# A minibinder meets an anti-sigma B factor

Our starting design is a 90-residue minibinder that rests two helices against an anti-sigma B factor from Thalassobacter.

The target, possibly one domain of the full protein: MSPQTLIDCAFPGTFAHVSDHLKKLQVELERNAVEPEPKDDILIVLAELLNNIVEHGYCASGKGNIHLTVHAHKRPDKNAVYIRTVDQGPPVPADALIGASLPSLTKDIQDMPEGGFGWFMIHTLTDSINYERIDDENRFTCCVGF

The starting binder: DDIEELKGLFITLLDIAVLVLNGIVDEATVTSEEGTVLKVSRNEDGNLVLSAIMNGEEKIATAESNADEDIMRAAIKILKFMRIQMIFFR

Here is the predicted structure of the unmutated complex.
Amino acid sequence: MSPQTLIDCAFPGTFAHVSDHLKKLQVELERNAVEPEPKDDILIVLAELLNNIVEHGYCASGKGNIHLTVHAHKRPDKNAVYIRTVDQGPPVPADALIGASLPSLTKDIQDMPEGGFGWFMIHTLTDSINYERIDDENRFTCCVGF
Amino acid sequence: DDIEELKGLFITLLDIAVLVLNGIVDEATVTSEEGTVLKVSRNEDGNLVLSAIMNGEEKIATAESNADEDIMRAAIKILKFMRIQMIFFR
């Protein structure tokens, strides 16, 4: 099965460009008939990934770029979307990547490390998260199956 | 910011779900400073019904049972709804 590229582009790491590319991905997912629930999951995962890069990787500088690639894999037994981001910010701290297990109804969320709620959402909505630090770049790959 | 607001809303939703689950109240409704309305009640089968109103839109999620895992799955549906509202409709 050949994957279909929905997005492959680079843009400045600013919140305005993040918003623009979330709207672009929404259009591409709708054009490709992705159902509302996995569409929302994919958009939330991308929002948290991109916001983390802008806030933690580039801070107020606004000078770095993000390379975003989104591929759809349609298979007879299961569909998947792969989200890949590349940035040149500092390495992501290990404690920021800690996924929450399913919490108790009231307590574990308050104990999350700084920034951890965004990562909790990413872990909850994805089948897999892969992080590499190579050649002074952060490289994330997230898979959303459906 | 939006993520801290979302975290606070999710904690509040779970807190009122616990109040209804334990029978402390029959239903609970909380309105945030930003105007989001969170509600938990029970349906005719006694299962928790969770809802949020944000930006004039409502999402309702019913737990398949009152097991913690099923209440959490319903709460995550509400969380996803609220995050999408924040991303696209603010």
């Amino acid at each position: 099965m050949s994957p279909q590229t929905l997005i492959d582009c680079a843009f400045p790491g600013t919140f305005a460009h993040v918003s623009d590319h979330l709207k672009k991905l929404q259009v591409e997912l709708e054009r490709n008939a992705v159902e509302p629930e996995p569409k929302d999951d994919i958009l939330i995962v991308l929002a948290e990934l991109l916001n983390n890069i802008v806030e933690h990787g580039y801070c107020a500088s606004g000078k770095g770029n993000i390379h975003l690639t989104v591929h759809a894999h349609k298979r007879p037994d299961k569909n998947a979307v792969y989200i890949r981001t590349v940035d040149q910010g500092p390495p992501v701290p290990a404690d920021a990547l800690i996924g929450a297990s399913l919490p108790s109804l009231t307590k574990d969320i308050q104990d999350m490390p700084e920034g951890g709620f965004g990562w909790f959402m990413i872990h909850t909505l994805t089948d897999s998260i892969n992080y590499e630090r190579i050649d002074d770049e952060n490289r994330f790959t997230c898979c959303v199956g459906f | 910011d939006d993520i801290e607001e979302l975290k606070g809303l999710f904690i509040t939703l779970l807190d009122i779900a616990v109040l209804v689950l334990n029978g402390i109240v029959d239903e609970a409704t909380v309105t945030s400073e930003e105007g989001t309305v969170l509600k938990v009640s029970r349906n005719e089968d006694g299962n928790l019904v969770l809802s949020a109103i944000m930006n004039g839109e409502e999402k309702i999620a019913t737990a398949e049972s009152n097991a913690d895992e099923d209440i959490m799955r319903a709460a995550i549906k509400i969380l996803k709804f609220m995050r999408i509202q924040m991303i696209f409709f603010r």

The binder's first helix gathers I3, L6, K7 and F10 around the target's F117. Its second helix runs from the target loop at L102 to L105, across M121 and I44, to a patch around L22, forming salt bridges on the way.

All the structures and binding effects we'll discuss are computed rather than measured. Each trial makes one or two swaps in the incumbent, the best binder so far.

## Along the target's loops

Trial 1 combines K7R with F89Y, and the predicted effect is positive. The lysine lay against target I109 and F117. The arginine keeps F117, rests on P113 and E114, and hydrogen-bonds to the backbone of M112 and P113. Binder Y89 only grazes target Q26, so arginine is the likelier contributor, though the swaps aren't separated. We carry both forward.

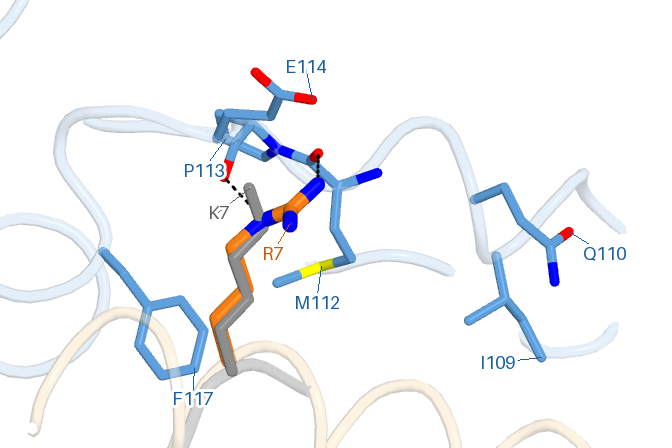
K7R near target M112, P113, E114 and F117, with the old side chain gray, the new one orange and the target's residues blue. These views use one predicted model apiece and draw its polar contacts as dashes; the text follows the consensus of the predictions, so the two can differ.

Trial 2, M72K, is predicted to boost binding. Methionine simply leaned on target L102 and P103, whereas lysine hydrogen-bonds to their backbone while still touching L102. Loops often leave carbonyls exposed, so a long chain tipped with a donor plausibly suits this spot. K72 joins the incumbent.

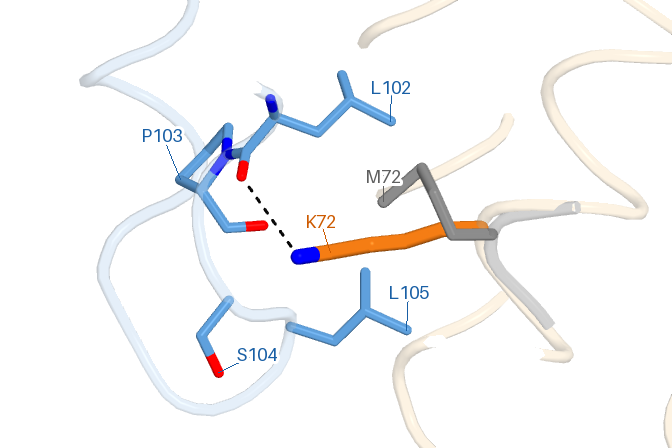
M72K beside target L102, P103, S104 and L105.

## In and around the second helix

With I76V and F88L, trial 3 ranks far lower. Valine hardly reaches target L102 and T124, where isoleucine sat. Leucine keeps target Q26 and L43 but gives up the ring's contacts with L22 and K23. Both swaps shrink a hydrophobic side chain, so either could leave a costly gap.

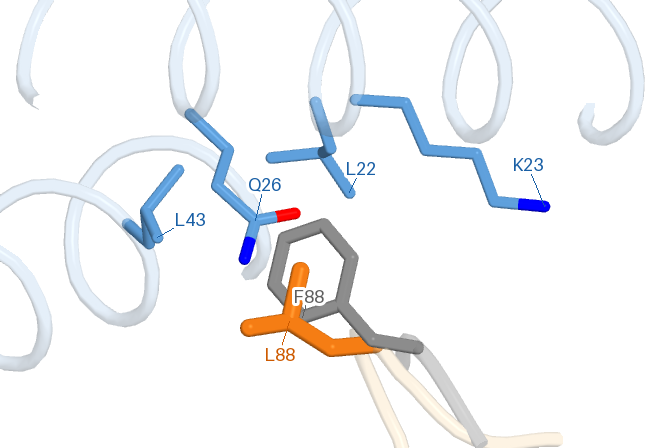
F88L among target L22, K23, Q26 and L43.

Trial 4 pairs E57V with K72M and is predicted to bind more weakly. Binder position 57 has no lasting contact either way. Methionine lies against the target loop but cannot make lysine's backbone hydrogen bonds, which supports our reading of trial 2.

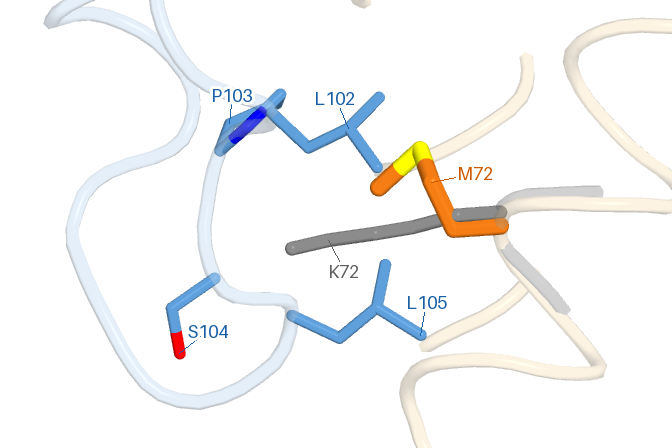
K72M beside target L102, P103 and L105.

In trial 5, L79I and K80R together are predicted to be strongly deleterious. Isoleucine, branching nearer the backbone, keeps target M121 but loses F117. Arginine retains the salt bridge to target D41 but trades the one to E37 for a backbone hydrogen bond. Similar chemistry in a different shape seems insufficient, though we can't apportion blame.

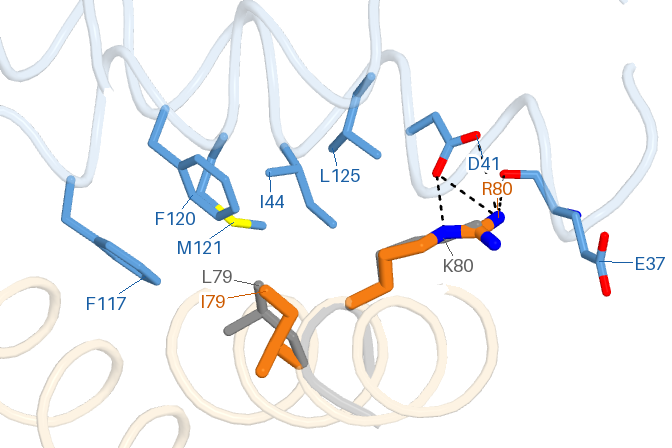
K80R and L79I with target E37, D41, F117 and M121.

Trial 6 makes the single swap A67E, and the predicted effect is negative. Neither side chain at this binder loop position steadily touches the target, so the contacts offer no explanation.

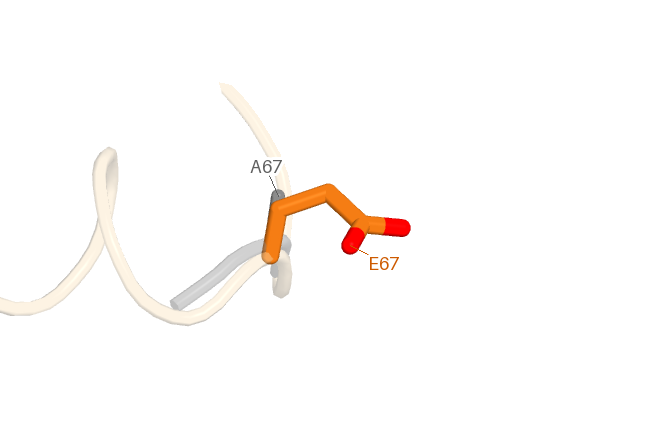
A67E, with no target residue close enough to be drawn.

## The rim of the interface

Trial 7, I3Q with R7K, is predicted to be roughly neutral. Glutamine stays on target F117 and adds a hydrogen bond to E48. Lysine bonds to the target backbone at P113 and E114, where arginine used M112 and P113. Either basic residue may serve here, or the swaps may offset each other. The incumbent stays.

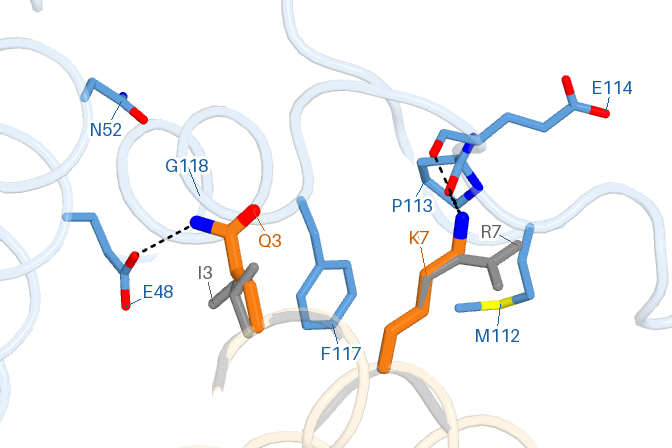
R7K and I3Q with target E48, P113, E114 and F117.

Trial 8 brings E4K and I87Y, which are predicted to diminish binding sharply. Binder position 4 loses only a glancing touch with target E114. Tyrosine keeps target A47, reaches L22 and hydrogen-bonds to N51, but leaves I44. Perhaps the ring fits this helix surface less well than isoleucine does.

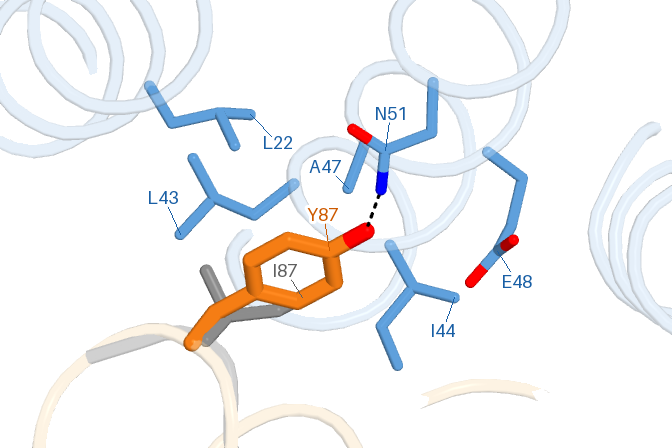
I87Y near target L22, I44, A47 and N51.

N22R, in trial 9, ranks lower. Asparagine had no steady partner, and arginine merely brushes target L105 and T106. The reason for the drop isn't visible in the contacts.

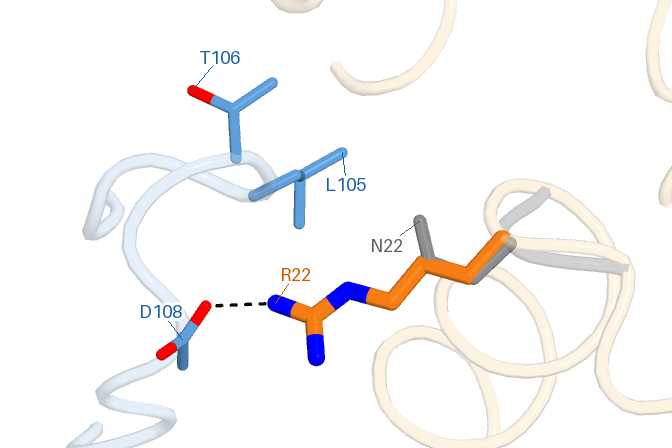
N22R near target L105, T106 and D108.

For trial 10, I3R with I87Y, the predicted effect is strongly negative. Arginine forms salt bridges with target E48 and E55 and a hydrogen bond to N52, but abandons F117. Tyrosine loses target I44 and A47 and scarcely meets N51. Binder L6 also comes off target M121, and binder R7 off F117. New polar contacts apparently don't repay the lost packing. I87Y is again a suspect, although it hasn't been tested alone.

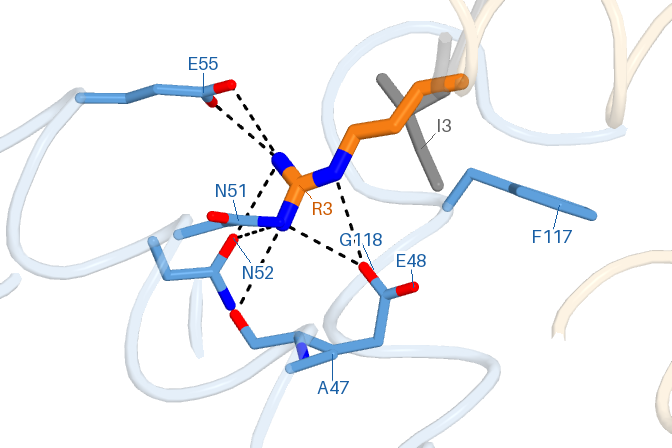
I3R with target E48, N52, E55 and F117.

## The hydrophobic centre and its flanking loops

Trial 11 combines I71V and L79H and is predicted to bind far more weakly. Valine still meets target L105, and histidine still meets F117 and M121. But look at the neighbours: binder I3 and L6 both lose F117, and L6 loses M121. A polar ring in this greasy cluster may unsettle the first helix.

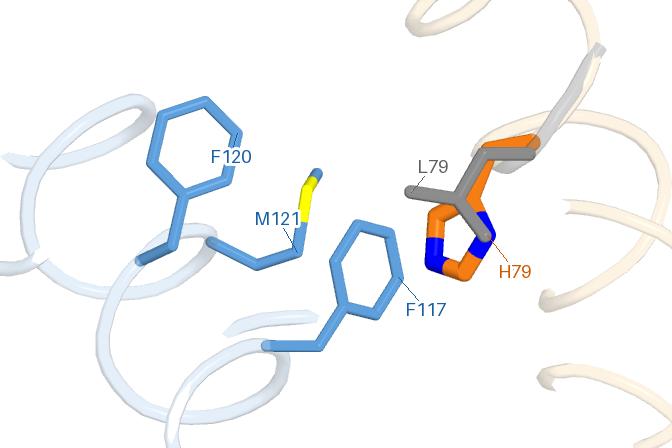
L79H against target F117, F120 and M121.

In trial 12, R7D with K72R ranks far lower. Arginine at 72 reproduces lysine's contacts. Aspartate at 7 bonds to the backbone of target F117, but cannot donate to the carbonyls of M112 and P113. Binder I3 and L6 again lose their hold on the target, so I suspect position 7, without proof.

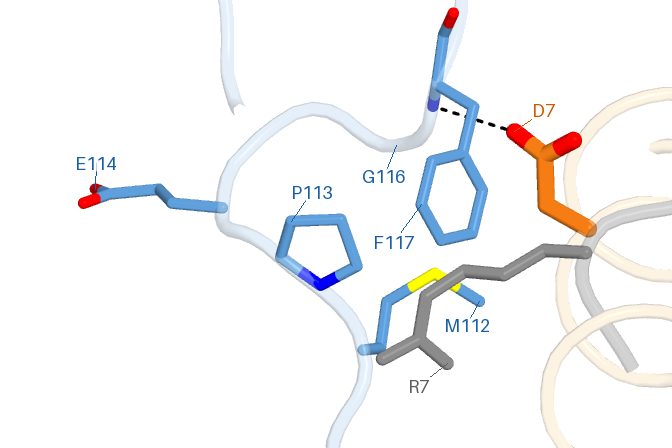
R7D near target M112, P113, E114 and F117.

Trial 13 is D68E alone, and predicted binding is about unchanged. Glutamate keeps aspartate's packing and backbone hydrogen bond at target L105 and adds a bond to S104. Meanwhile, binder K72 loses its bond to target L102. That may be an even trade, and the swap isn't kept.

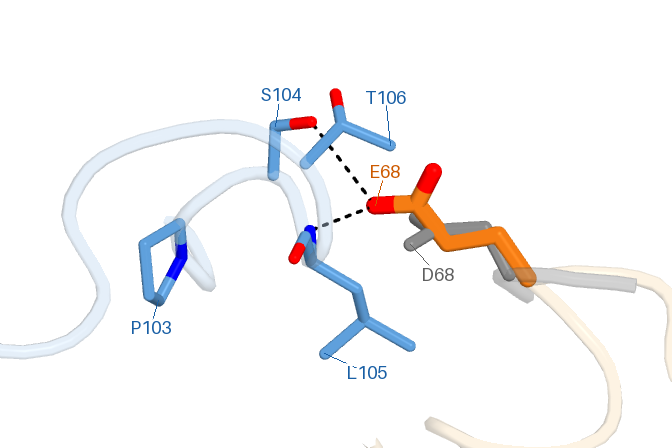
D68E beside target S104 and L105.

Trial 14 introduces K72Y and R83M, a pair predicted to be highly deleterious. Tyrosine spreads over the target loop, keeping the backbone bond to P103 but not to L102. Methionine preserves contact with target I44 and M121 but cannot form arginine's salt bridge to E48. Each swap removes a positive charge from a spot that seems to suit one, and either could matter.

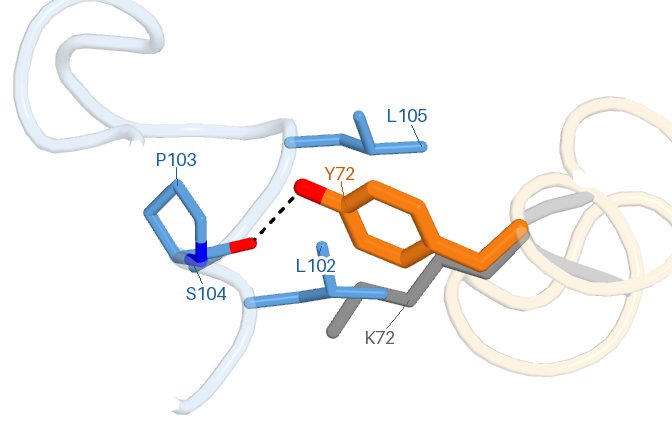
K72Y beside target L102, P103 and L105.

F10L and I84T, in trial 15, are predicted to diminish binding greatly. Leucine holds target M112 and F117 but falls short of L102, which the ring reached. The smaller, polar threonine only skims target D40 and I44, where isoleucine was seated. As in trial 3, lost hydrophobic bulk is a reasonable guess.

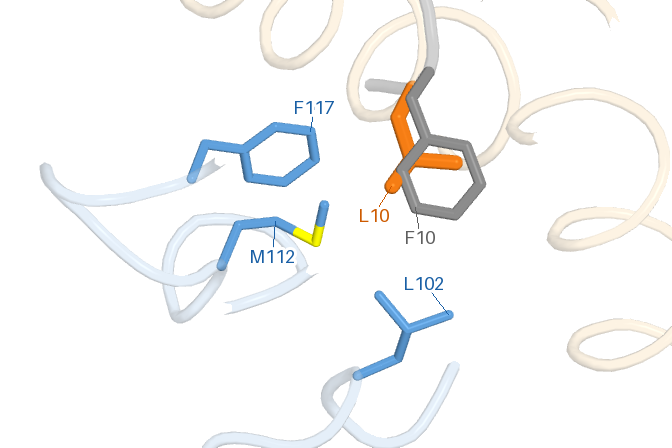
F10L among target L102, M112 and F117.

Trial 16, L6I with I11V, ranks much lower. Isoleucine keeps target F117 but loses M121. Valine still touches target M112, though nearby the binder's L14 slips off target I109. These small changes suggest that the first helix depends on a close fit.

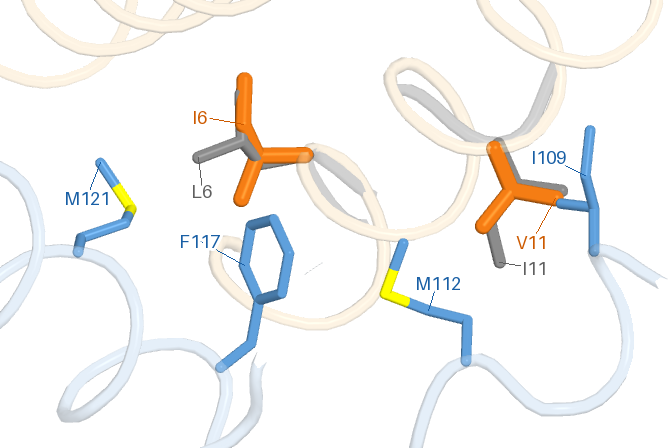
L6I and I11V with target I109, M112, F117 and M121.

Trial 17 combines L19D with D68E and is predicted to be beneficial. Glutamate retains the contacts with target L105 and also rests on S104, while binder position 19 has no steady contact before or after. Since D68E alone was neutral, L19D appears to make the difference, by itself or together with E68. The contacts don't tell us how. Both swaps are kept.

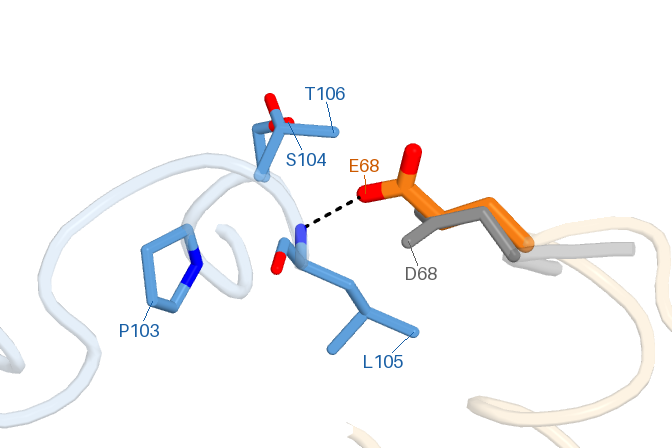
D68E with target P103, S104, L105 and T106.

## The interface as a whole

The best design is the one from trial 17, carrying K7R, L19D, D68E, M72K and F89Y. It ranks far higher than the start, and its interface is predicted with confidence.

Its sequence: DDIEELRGLFITLLDIAVDVLNGIVDEATVTSEEGTVLKVSRNEDGNLVLSAIMNGEEKIATAESNAEEDIKRAAIKILKFMRIQMIFYR

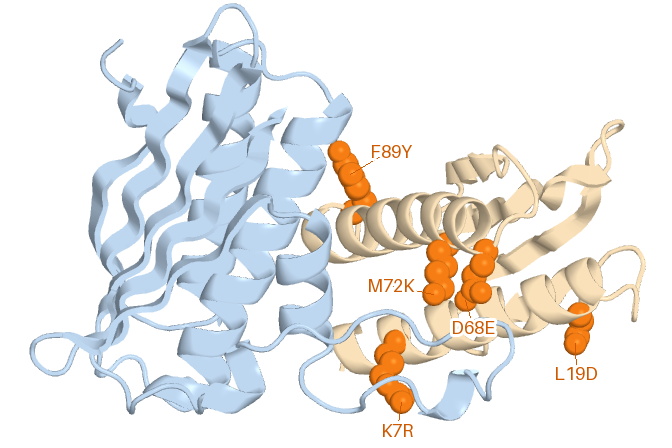
The final complex, with the target pale blue, the binder pale orange and the side chains that differ from the start as orange spheres.

So what does this target want? The predictions favor a hydrophobic centre, with binder L6, F10 and L79 around target F117 and the leucines also reaching M121. Along the binder's second helix, they favor full-sized hydrophobic side chains at I76, I84, I87 and F88, with K80 and R83 facing the target's acidic E37, D41 and E48.

At the target's loops, they favor long, basic side chains that bond to backbone. Lysine at binder position 72 is the clearest case, and arginine or perhaps lysine suits position 7. Either acidic residue serves at 68, and aspartate at 19 is favored alongside E68.

They disfavor shrinking or rebranching the hydrophobic side chains, putting polar groups at binder positions 79 and 84, an acid at 7 or tyrosine at 87, and giving up packing to gain salt bridges. These warnings come from paired swaps, so each position's share remains an inference.